# Substitutions in a nanobody against an HPr domain-containing protein

The starting design is a nanobody (VHH) modelled against a largely helical face of an HPr domain-containing protein from Bacillota.

Target sequence: MSEEKALVTIRNDVIHFRPIARLKDLGRKLDVDIYLSYQGETFSISSIIAITAWELQRGCQIEVLVRGTGDVSSELRTIVAFVEGGWGE

Starting nanobody: EVQLVESGGGLVQPGGSLRLSCAASGFTFSPYLDSWVRQAPGKGLEWIGRIMIDGITRYNPSLQSLVTISRDNSKNTLYLQMNSLRAEDTATYYCARLDPSHDFRLYWGQGTTVTVSS

Modelled complex:
């Protein structure tokens, strides 16, 4: 198992349920597990309700952790580009 | 209007090489998942590989020794290099683009046909 992480800053006004679901689907397409950490709490991307409750807004800083069976650096870079690009919003 | 257009197919002798192109137009920025897929006559779709936003490739293990995927971002063009071609590589070759930012919409090209024959 390999894992990689990156700090990202939220650029959206607010992160709702749908952007979180998109990130879950991206993880599935890349065949990796995604975890998000914010203010000491860590959830799997599958925990959509819990992550939505964070009410992430512009300027919030989160940690994205990507876990898989091989080198996941490329998958992490793709996920970071998606998140910093606005979560598809 | 978004478009993917494959080109470069044709007749090639066994043992030969061929490079296919896929020109993308009309797309906005997104971390697309770009892929090559092929379909031999009378067979199902076979995934060849994908290229990531950073240029890193992942391949179908059974084809990895025969193929190389690359991309020229300045031309917005995806390439598939094929070597040591055999009759079983006769197929229609498609490029595909998956857009995670628009509900994972999948775009296909029209395909380009490769025939490997003496």
């Amino acid at each position: 198992m390999s894992e990689e992480k990156a700090l990202v800053t939220i650029r959206n006004d607010v992160i709702h349920f749908r952007p979180i679901a998109r990130l879950k689907d991206l993880g599935r397409k890349l065949d990796v597990d995604i975890y998000l950490s914010y203010q000491g709490e860590t959830f799997s991307i599958s925990s959509i309700i819990a992550i939505t409750a964070w009410e992430l807004q512009r300027g919030c800083q989160i940690e994205v952790l990507v876990r898989g069976t091989g080198d996941v650096s490329s998958e992490l870079r793709t996920i970071v580009a998606f998140v910093e690009g606005g979560w598809g919003e | 209007e978004v478009q993917l257009v494959e080109s470069g197919g044709g007749l090639v002798q066994p043992g030969g090489s061929l490079r296919l192109s896929c020109a993308a137009s009309g797309f906005t920025f997104s971390p697309y998942l770009d892929s090559w897929v092929r379909q031999a006559p009378g067979k199902g779709l076979e995934w060849i590989g994908r290229i990531m936003i950073d240029g890193i490739t992942r391949y179908n293990p059974s084809l990895q020794s025969l193929v190389t995927i690359s991309r020229d971002n300045s031309k917005n063009t995806l390439y598939l290099q094929m070597n040591s071609l055999r009759a079983e590589d006769t197929a229609t070759y498609y490029c595909a683009r998956l857009d995670p930012s628009h509900d994972f919409r999948l775009y296909w090209g029209q395909g380009t046909t490769v025939t490997v024959s003496s």

Numbering runs sequentially along each chain, not by an antibody scheme. Every structure and effect described here comes from computational prediction, not measurement.

In CDR1, Pro31 rests on target Phe82, and Leu33 on target Leu30. CDR2 supplies salt bridges, from Arg50 and Arg58 to target Glu75 and from Asp54 to target Arg77, while its Met52 lies across target Leu30, Ser74 and Glu75. In CDR3, Leu98, Pro100 and Phe104 cover the target helix from Arg22 to Lys29.

Each trial makes substitutions in the baseline, the best nanobody so far, and is compared with it.

## Trial 1: L33I and S101R

With L33I and S101R, the design ranks worse. Binder Leu33 packs against target Leu30, while binder Ser101 only grazes target Phe82 and Gly88. The variant cannot be placed reliably, so the effects of altered branching and added charge remain unresolved. The start stays as the baseline.

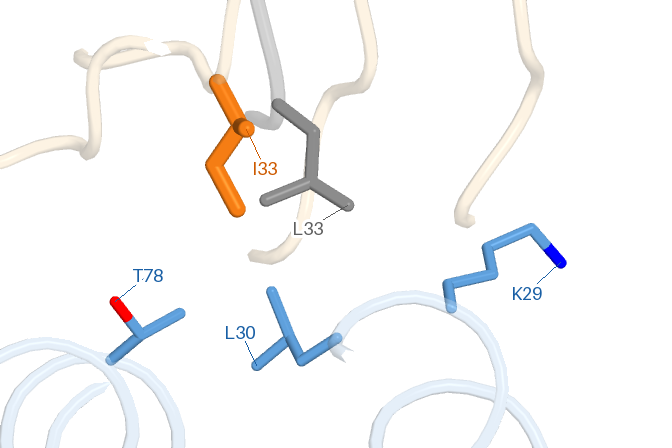
L33I beside target Lys29, Leu30 and Thr78, with the old side chain gray, the new one orange and target residues blue. These views use one predicted model apiece and draw its polar contacts as dashes; the text counts only contacts that most of the models share.

## Trial 2: I56G and P100L

I56G with P100L is expected to give a much stronger binder. Glycine gives up most of Ile56's contact with target Ser74. Leu100 keeps proline's contact with target Leu26 but leaves target Phe82, which binder Phe104 now reaches. Both substitutions allow more backbone freedom and may help the loops settle, though neither can be credited alone. Both enter the baseline.

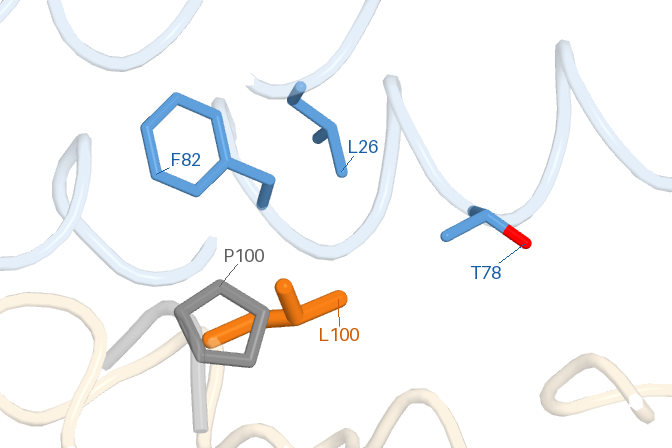
P100L near target Leu26, Thr78 and Phe82, with the old binder laid onto the new pose.

## Trial 3: D54E and S101A

The predicted effect of D54E and S101A is strongly negative. Binder Asp54 hydrogen-bonds to target Ser74 and pairs with target Arg77, whereas binder Ser101 is peripheral. Glutamate keeps the charge, but its extra length may spoil that geometry. This is tentative, since two residues change and no dependable pose emerges.

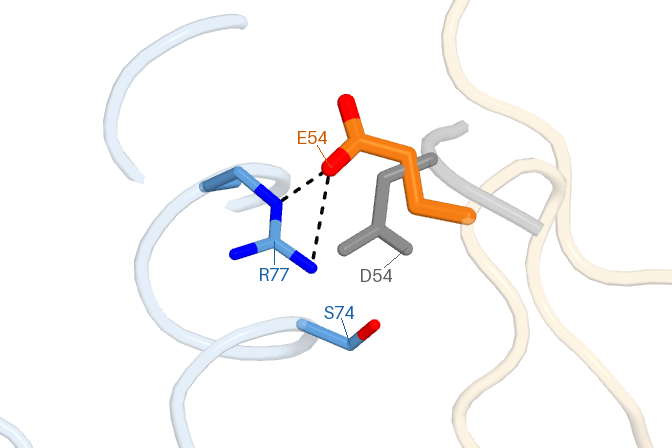
D54E beside target Ser74 and Arg77.

## Trial 4: P31L

P31L is predicted to be advantageous. In the current baseline, binder Pro31 rests on target Ala81; leucine reaches both Ala81 and its neighbour Phe82. Covering more of this hydrophobic patch plausibly outweighs the lost contact between binder Ile53 and target Thr78. Leu31 is carried forward.

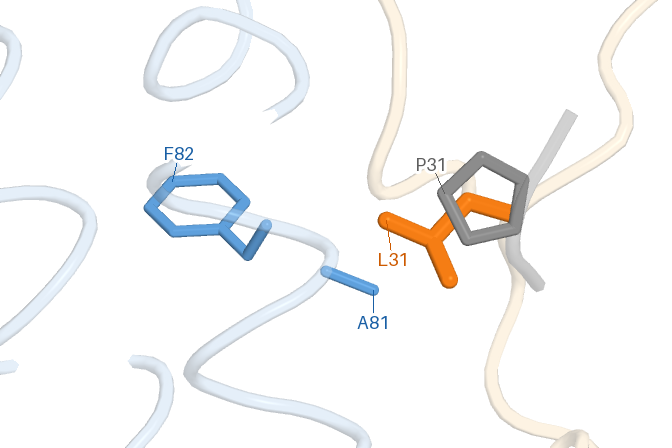
P31L beside target Ala81 and Phe82.

## Trial 5: M52K and R58K

Together, M52K and R58K rank far worse. Lysine brings charge to where binder Met52 meets the nonpolar target Leu30. It also lacks the branched, hydrogen-bonding tip of binder Arg58, a residue that engages both target Glu75 and the backbone of target Asp71. Either change could matter, and the variant's placement is uncertain.

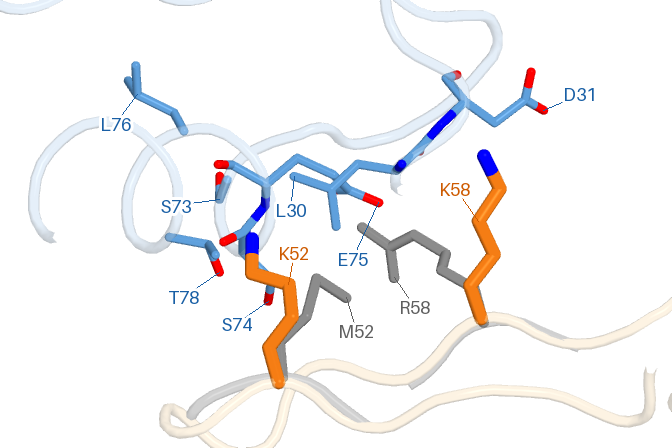
M52K and R58K laid onto the earlier pose, near target Leu30, Ser74 and Glu75.

## Trial 6: R50N and G56Q

A weaker binder is expected from R50N with G56Q. In this baseline, binder Arg50 hydrogen-bonds to the backbone of target Lys29 and leans on target Leu30; asparagine keeps only the hydrogen bond. Binder Gln56 gains packing against target Ser74, and binder Leu100 against target Phe82. Losing the Leu30 contact, or glycine's flexibility, may outweigh those gains.

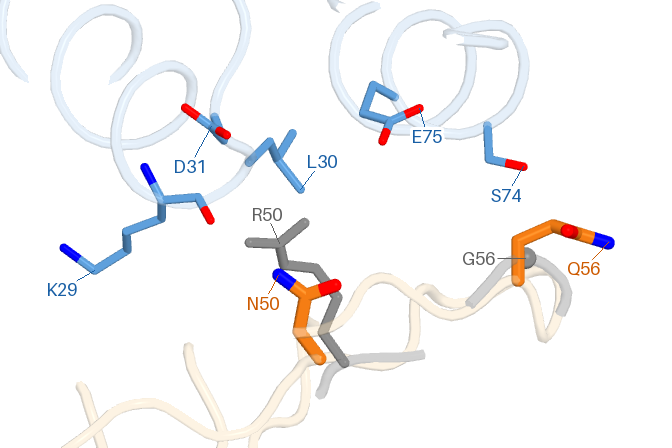
R50N and G56Q with target Lys29, Leu30, Asp31, Ser74 and Glu75.

## Trial 7: R50E and M52H

R50E with M52H ranks about the same as the baseline. The nanobody, however, sits differently: Glu50 hydrogen-bonds to and packs against target Ser47, and His52 has no steady partner in place of methionine's contacts. A similar rank therefore does not show that these residues suit the original site. The baseline is unchanged.

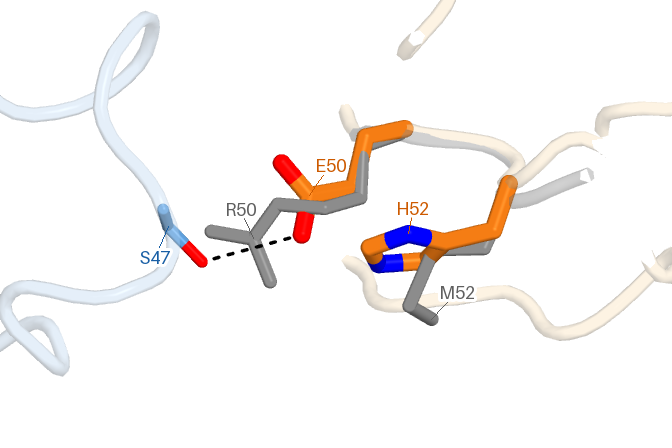
R50E and M52H with target Ser47, the old binder laid onto the new pose.

## Trial 8: R50E

Alone, R50E is predicted to be severely damaging. The pose again changes, with binder position 50 leaving target Lys29 and Leu30 for Ser47. A negative charge may be unwelcome near target Glu75 at the original site. Comparison with trial 7 shows that M52H offsets the loss in this background, although the contacts do not explain how.

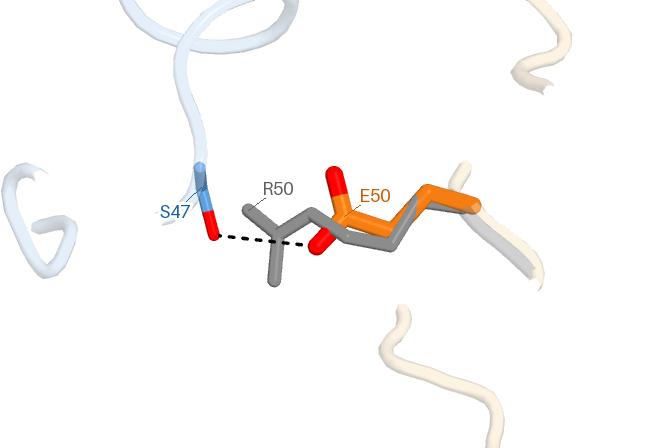
R50E near target Ser47, with the old binder superimposed on the new pose.

## Trial 9: M52K and F104Q

The M52K and F104Q variant ranks far worse. Binder Phe104 spreads across target Arg22, Asp25, Leu26 and Phe82, while binder Met52 covers target Leu30. Making both polar probably weakens hydrophobic packing in two loops at once, but there is no trustworthy pose to confirm it.

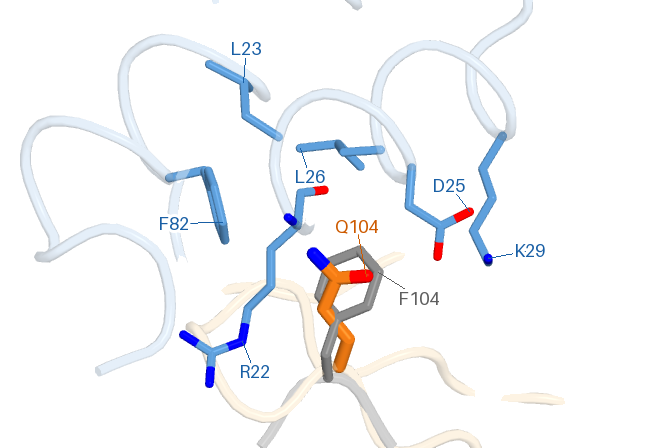
F104Q laid onto the earlier pose, near target Arg22, Asp25, Leu26 and Phe82.

## Trial 10: L31D and H102P

L31D and H102P have a large negative predicted effect. Aspartate puts a charge where binder Leu31 covers the nonpolar target Ala81 and Phe82. Binder His102 only brushes target Gly88, yet proline there could distort CDR3. With the variant's position unresolved, both explanations remain open.

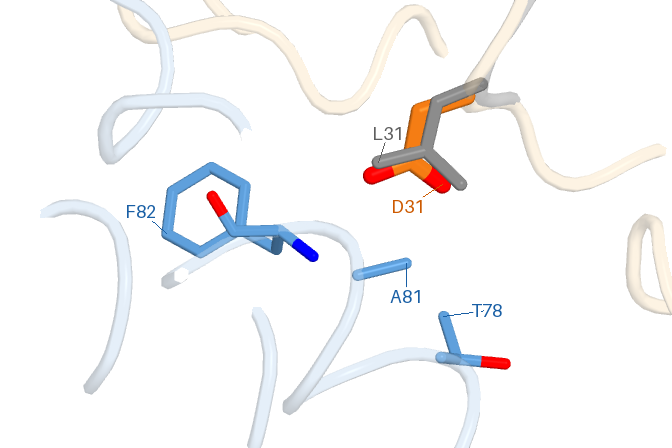
L31D laid onto the earlier pose, beside target Thr78, Ala81 and Phe82.

## Trial 11: M52N and D54R

Combining M52N with D54R is expected to make a much weaker binder. Asparagine is shorter and more polar than binder Met52, a likely mismatch for target Leu30. Arginine replaces the acidic partner of target Arg77 with a like charge, inviting repulsion. The prediction settles on no convincing arrangement.

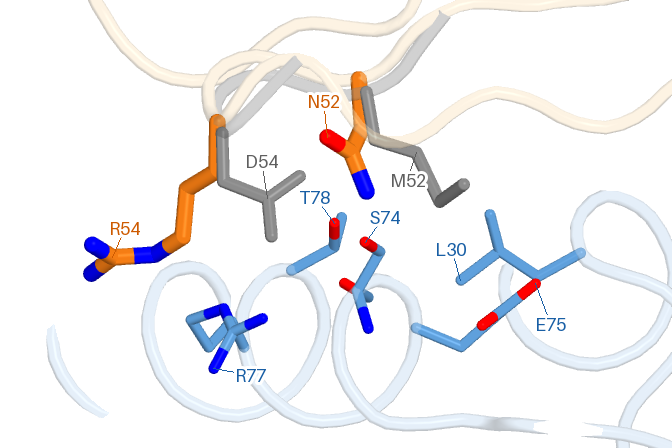
M52N and D54R laid onto the earlier pose, near target Leu30, Ser74, Glu75 and Arg77.

## Trial 12: L100G

L100G ranks far worse. Without a side chain, binder position 100 loses target Leu26 and merely skims target Gly88. Binder Phe104 also loses target Asp25, although binder Ile53 regains target Thr78. This single substitution suggests that leucine's hydrophobic bulk matters and that flexibility alone is not enough.

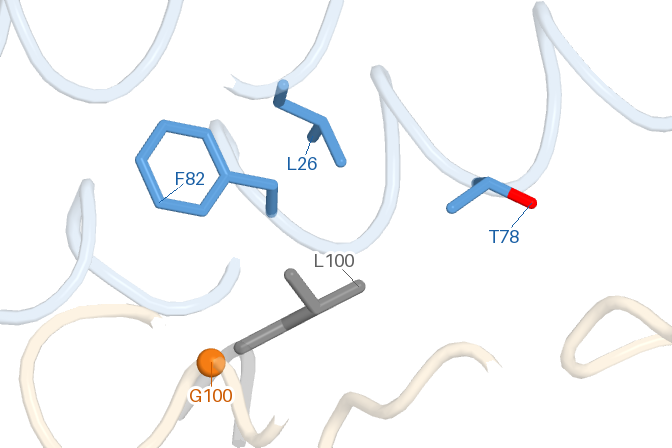
L100G beside target Leu26, Thr78 and Phe82.

## Trial 13: L98I

L98I is predicted to be tolerated, with essentially no change. Both side chains lie against target Lys29, whose long, flexible chain may accommodate either branching pattern. The baseline keeps Leu98.

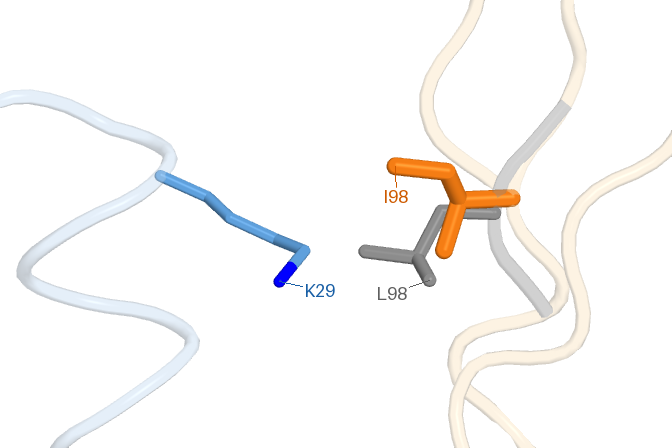
L98I beside target Lys29.

## Trial 14: M52L

For M52L, the predicted effect is negative. Leucine retains contact with target Ser74 and Glu75 but misses target Leu30. Hydrophobicity alone seems insufficient here: methionine's longer, unbranched chain probably provides the reach to span this site.

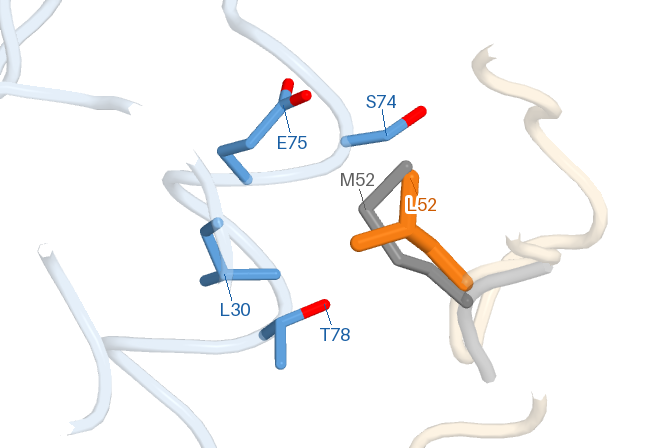
M52L among target Leu30, Ser74, Glu75 and Thr78.

## Trial 15: D54L and F104L

D54L and F104L are predicted to be highly damaging. Leucine cannot reproduce binder Asp54's hydrogen bond to target Ser74 or its salt bridge with target Arg77. At binder position 104, it offers less surface than the aromatic ring. No reliable pose results, and the two effects cannot be separated.

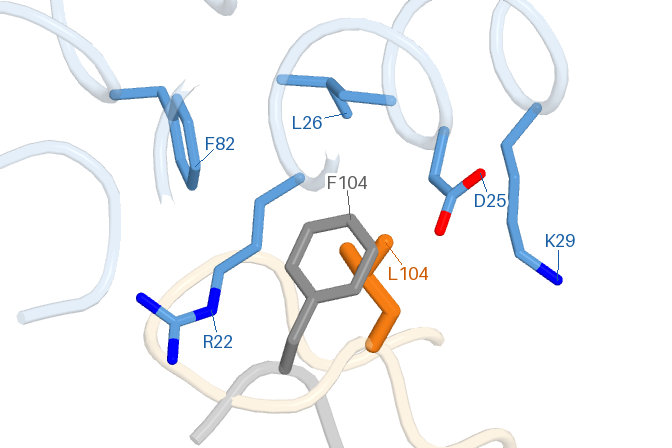
F104L with target Arg22, Asp25, Leu26, Lys29 and Phe82.

## Trial 16: D54W and S101L

With D54W and S101L, the nanobody ranks far worse. Trp54 lies against target Arg77 and Thr78 without aspartate's polar bonds, while Leu101 stays peripheral. Binder Arg50 loses its hydrogen bond to target Lys29, and binder Phe104 loses target Arg22. New hydrogen bonds, from the binder's Gly56 backbone to target Ser74 and from binder Arg58 to the target's Thr69 backbone, apparently fail to compensate.

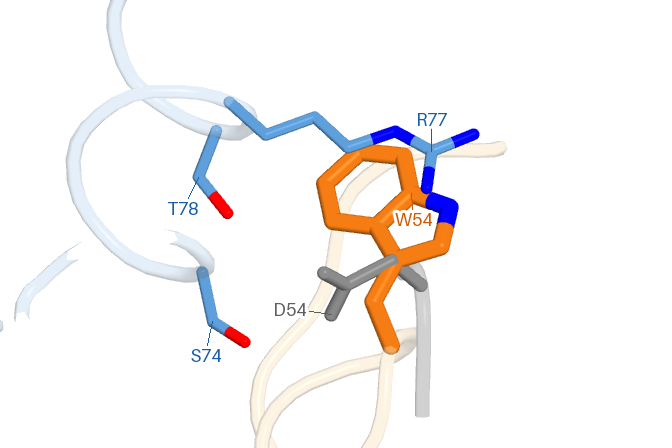
D54W beside target Ser74, Arg77 and Thr78.

## Trial 17: L100Y

A much weaker binder is expected from L100Y. Tyrosine keeps target Leu26 and adds target Thr78 and Phe82, but binder Leu31 loses its own contact with Phe82. The larger ring may crowd a patch shared between loops, so touching more residues need not mean fitting better.

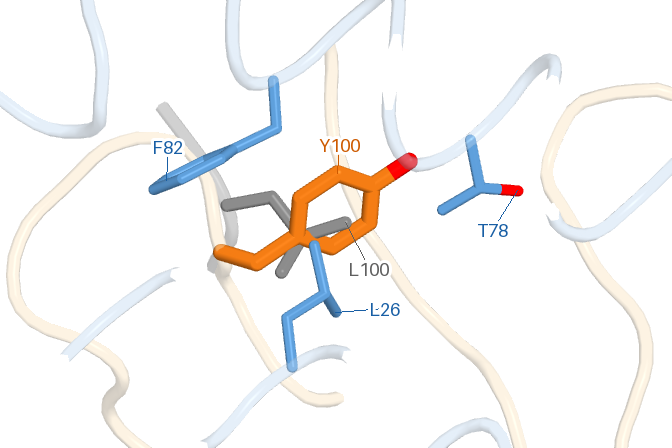
L100Y beside target Leu26, Thr78 and Phe82.

## Trial 18: R50H and S101T

R50H with S101T ranks worse. His50 still meets target Leu30 but lacks arginine's hydrogen bond to the target's Lys29 backbone. Thr101 hardly reaches the target, and binder Arg58 gains a hydrogen bond to the backbone of target Thr69. Alongside trial 6, this suggests that both of Arg50's contacts are useful, though each trial includes a second substitution.

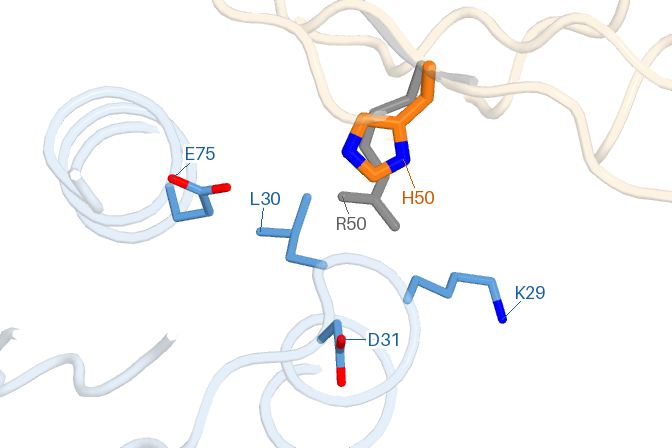
R50H with target Lys29, Leu30, Asp31 and Glu75.

## Trial 19: R50S and D54N

The predicted effect of R50S and D54N is strongly negative. Serine is probably too short to replace binder Arg50 against target Lys29 and Leu30. Asparagine resembles binder Asp54 in shape but has no charge to pair with target Arg77. The variant lacks a well-defined pose, and neither loss can be singled out.

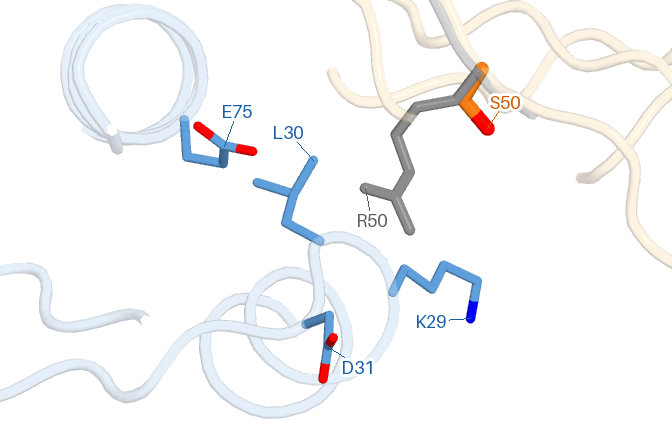
R50S laid onto the earlier pose, near target Lys29, Leu30, Asp31 and Glu75.

## The resulting design

The best design is the baseline established in trial 4, carrying P31L, I56G and P100L. It ranks far better than the start, and its interface is predicted with moderate confidence.

Final nanobody: EVQLVESGGGLVQPGGSLRLSCAASGFTFSLYLDSWVRQAPGKGLEWIGRIMIDGGTRYNPSLQSLVTISRDNSKNTLYLQMNSLRAEDTATYYCARLDLSHDFRLYWGQGTTVTVSS

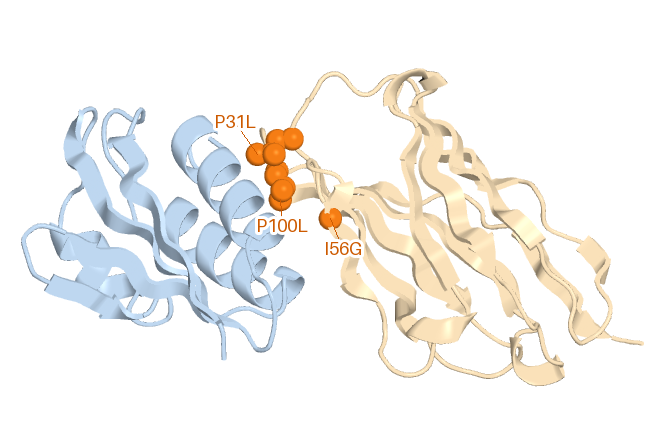
The whole final complex, with the target pale blue, the binder pale orange and side chains that differ from the start as orange spheres.

## What this target wants from a binder

The predictions favor well-fitted hydrophobic side chains over target Leu26, Ala81 and Phe82, supplied by binder Leu31, Leu100 and Phe104. Single substitutions support leucine over proline at position 31, and over glycine or tyrosine at 100. Position 98 accepts leucine or isoleucine.

In CDR2, they favor reach and complementary charge. Binder Met52 spans target Leu30, Ser74 and Glu75, and binder Arg50 engages target Lys29 and Leu30. Binder Asp54 pairs with target Arg77, and binder Arg58 with target Glu75. Support for binder Asp54, Arg58 and Phe104 is less direct, because they change only in paired substitutions, as does Gly56.

The predictions argue against putting charged or polar residues on the hydrophobic patches, reversing the charge at binder position 50 alone, giving up aspartate at 54, and either removing the side chain at 100 or enlarging it to tyrosine. Added contacts are not expected to help reliably when they displace existing ones.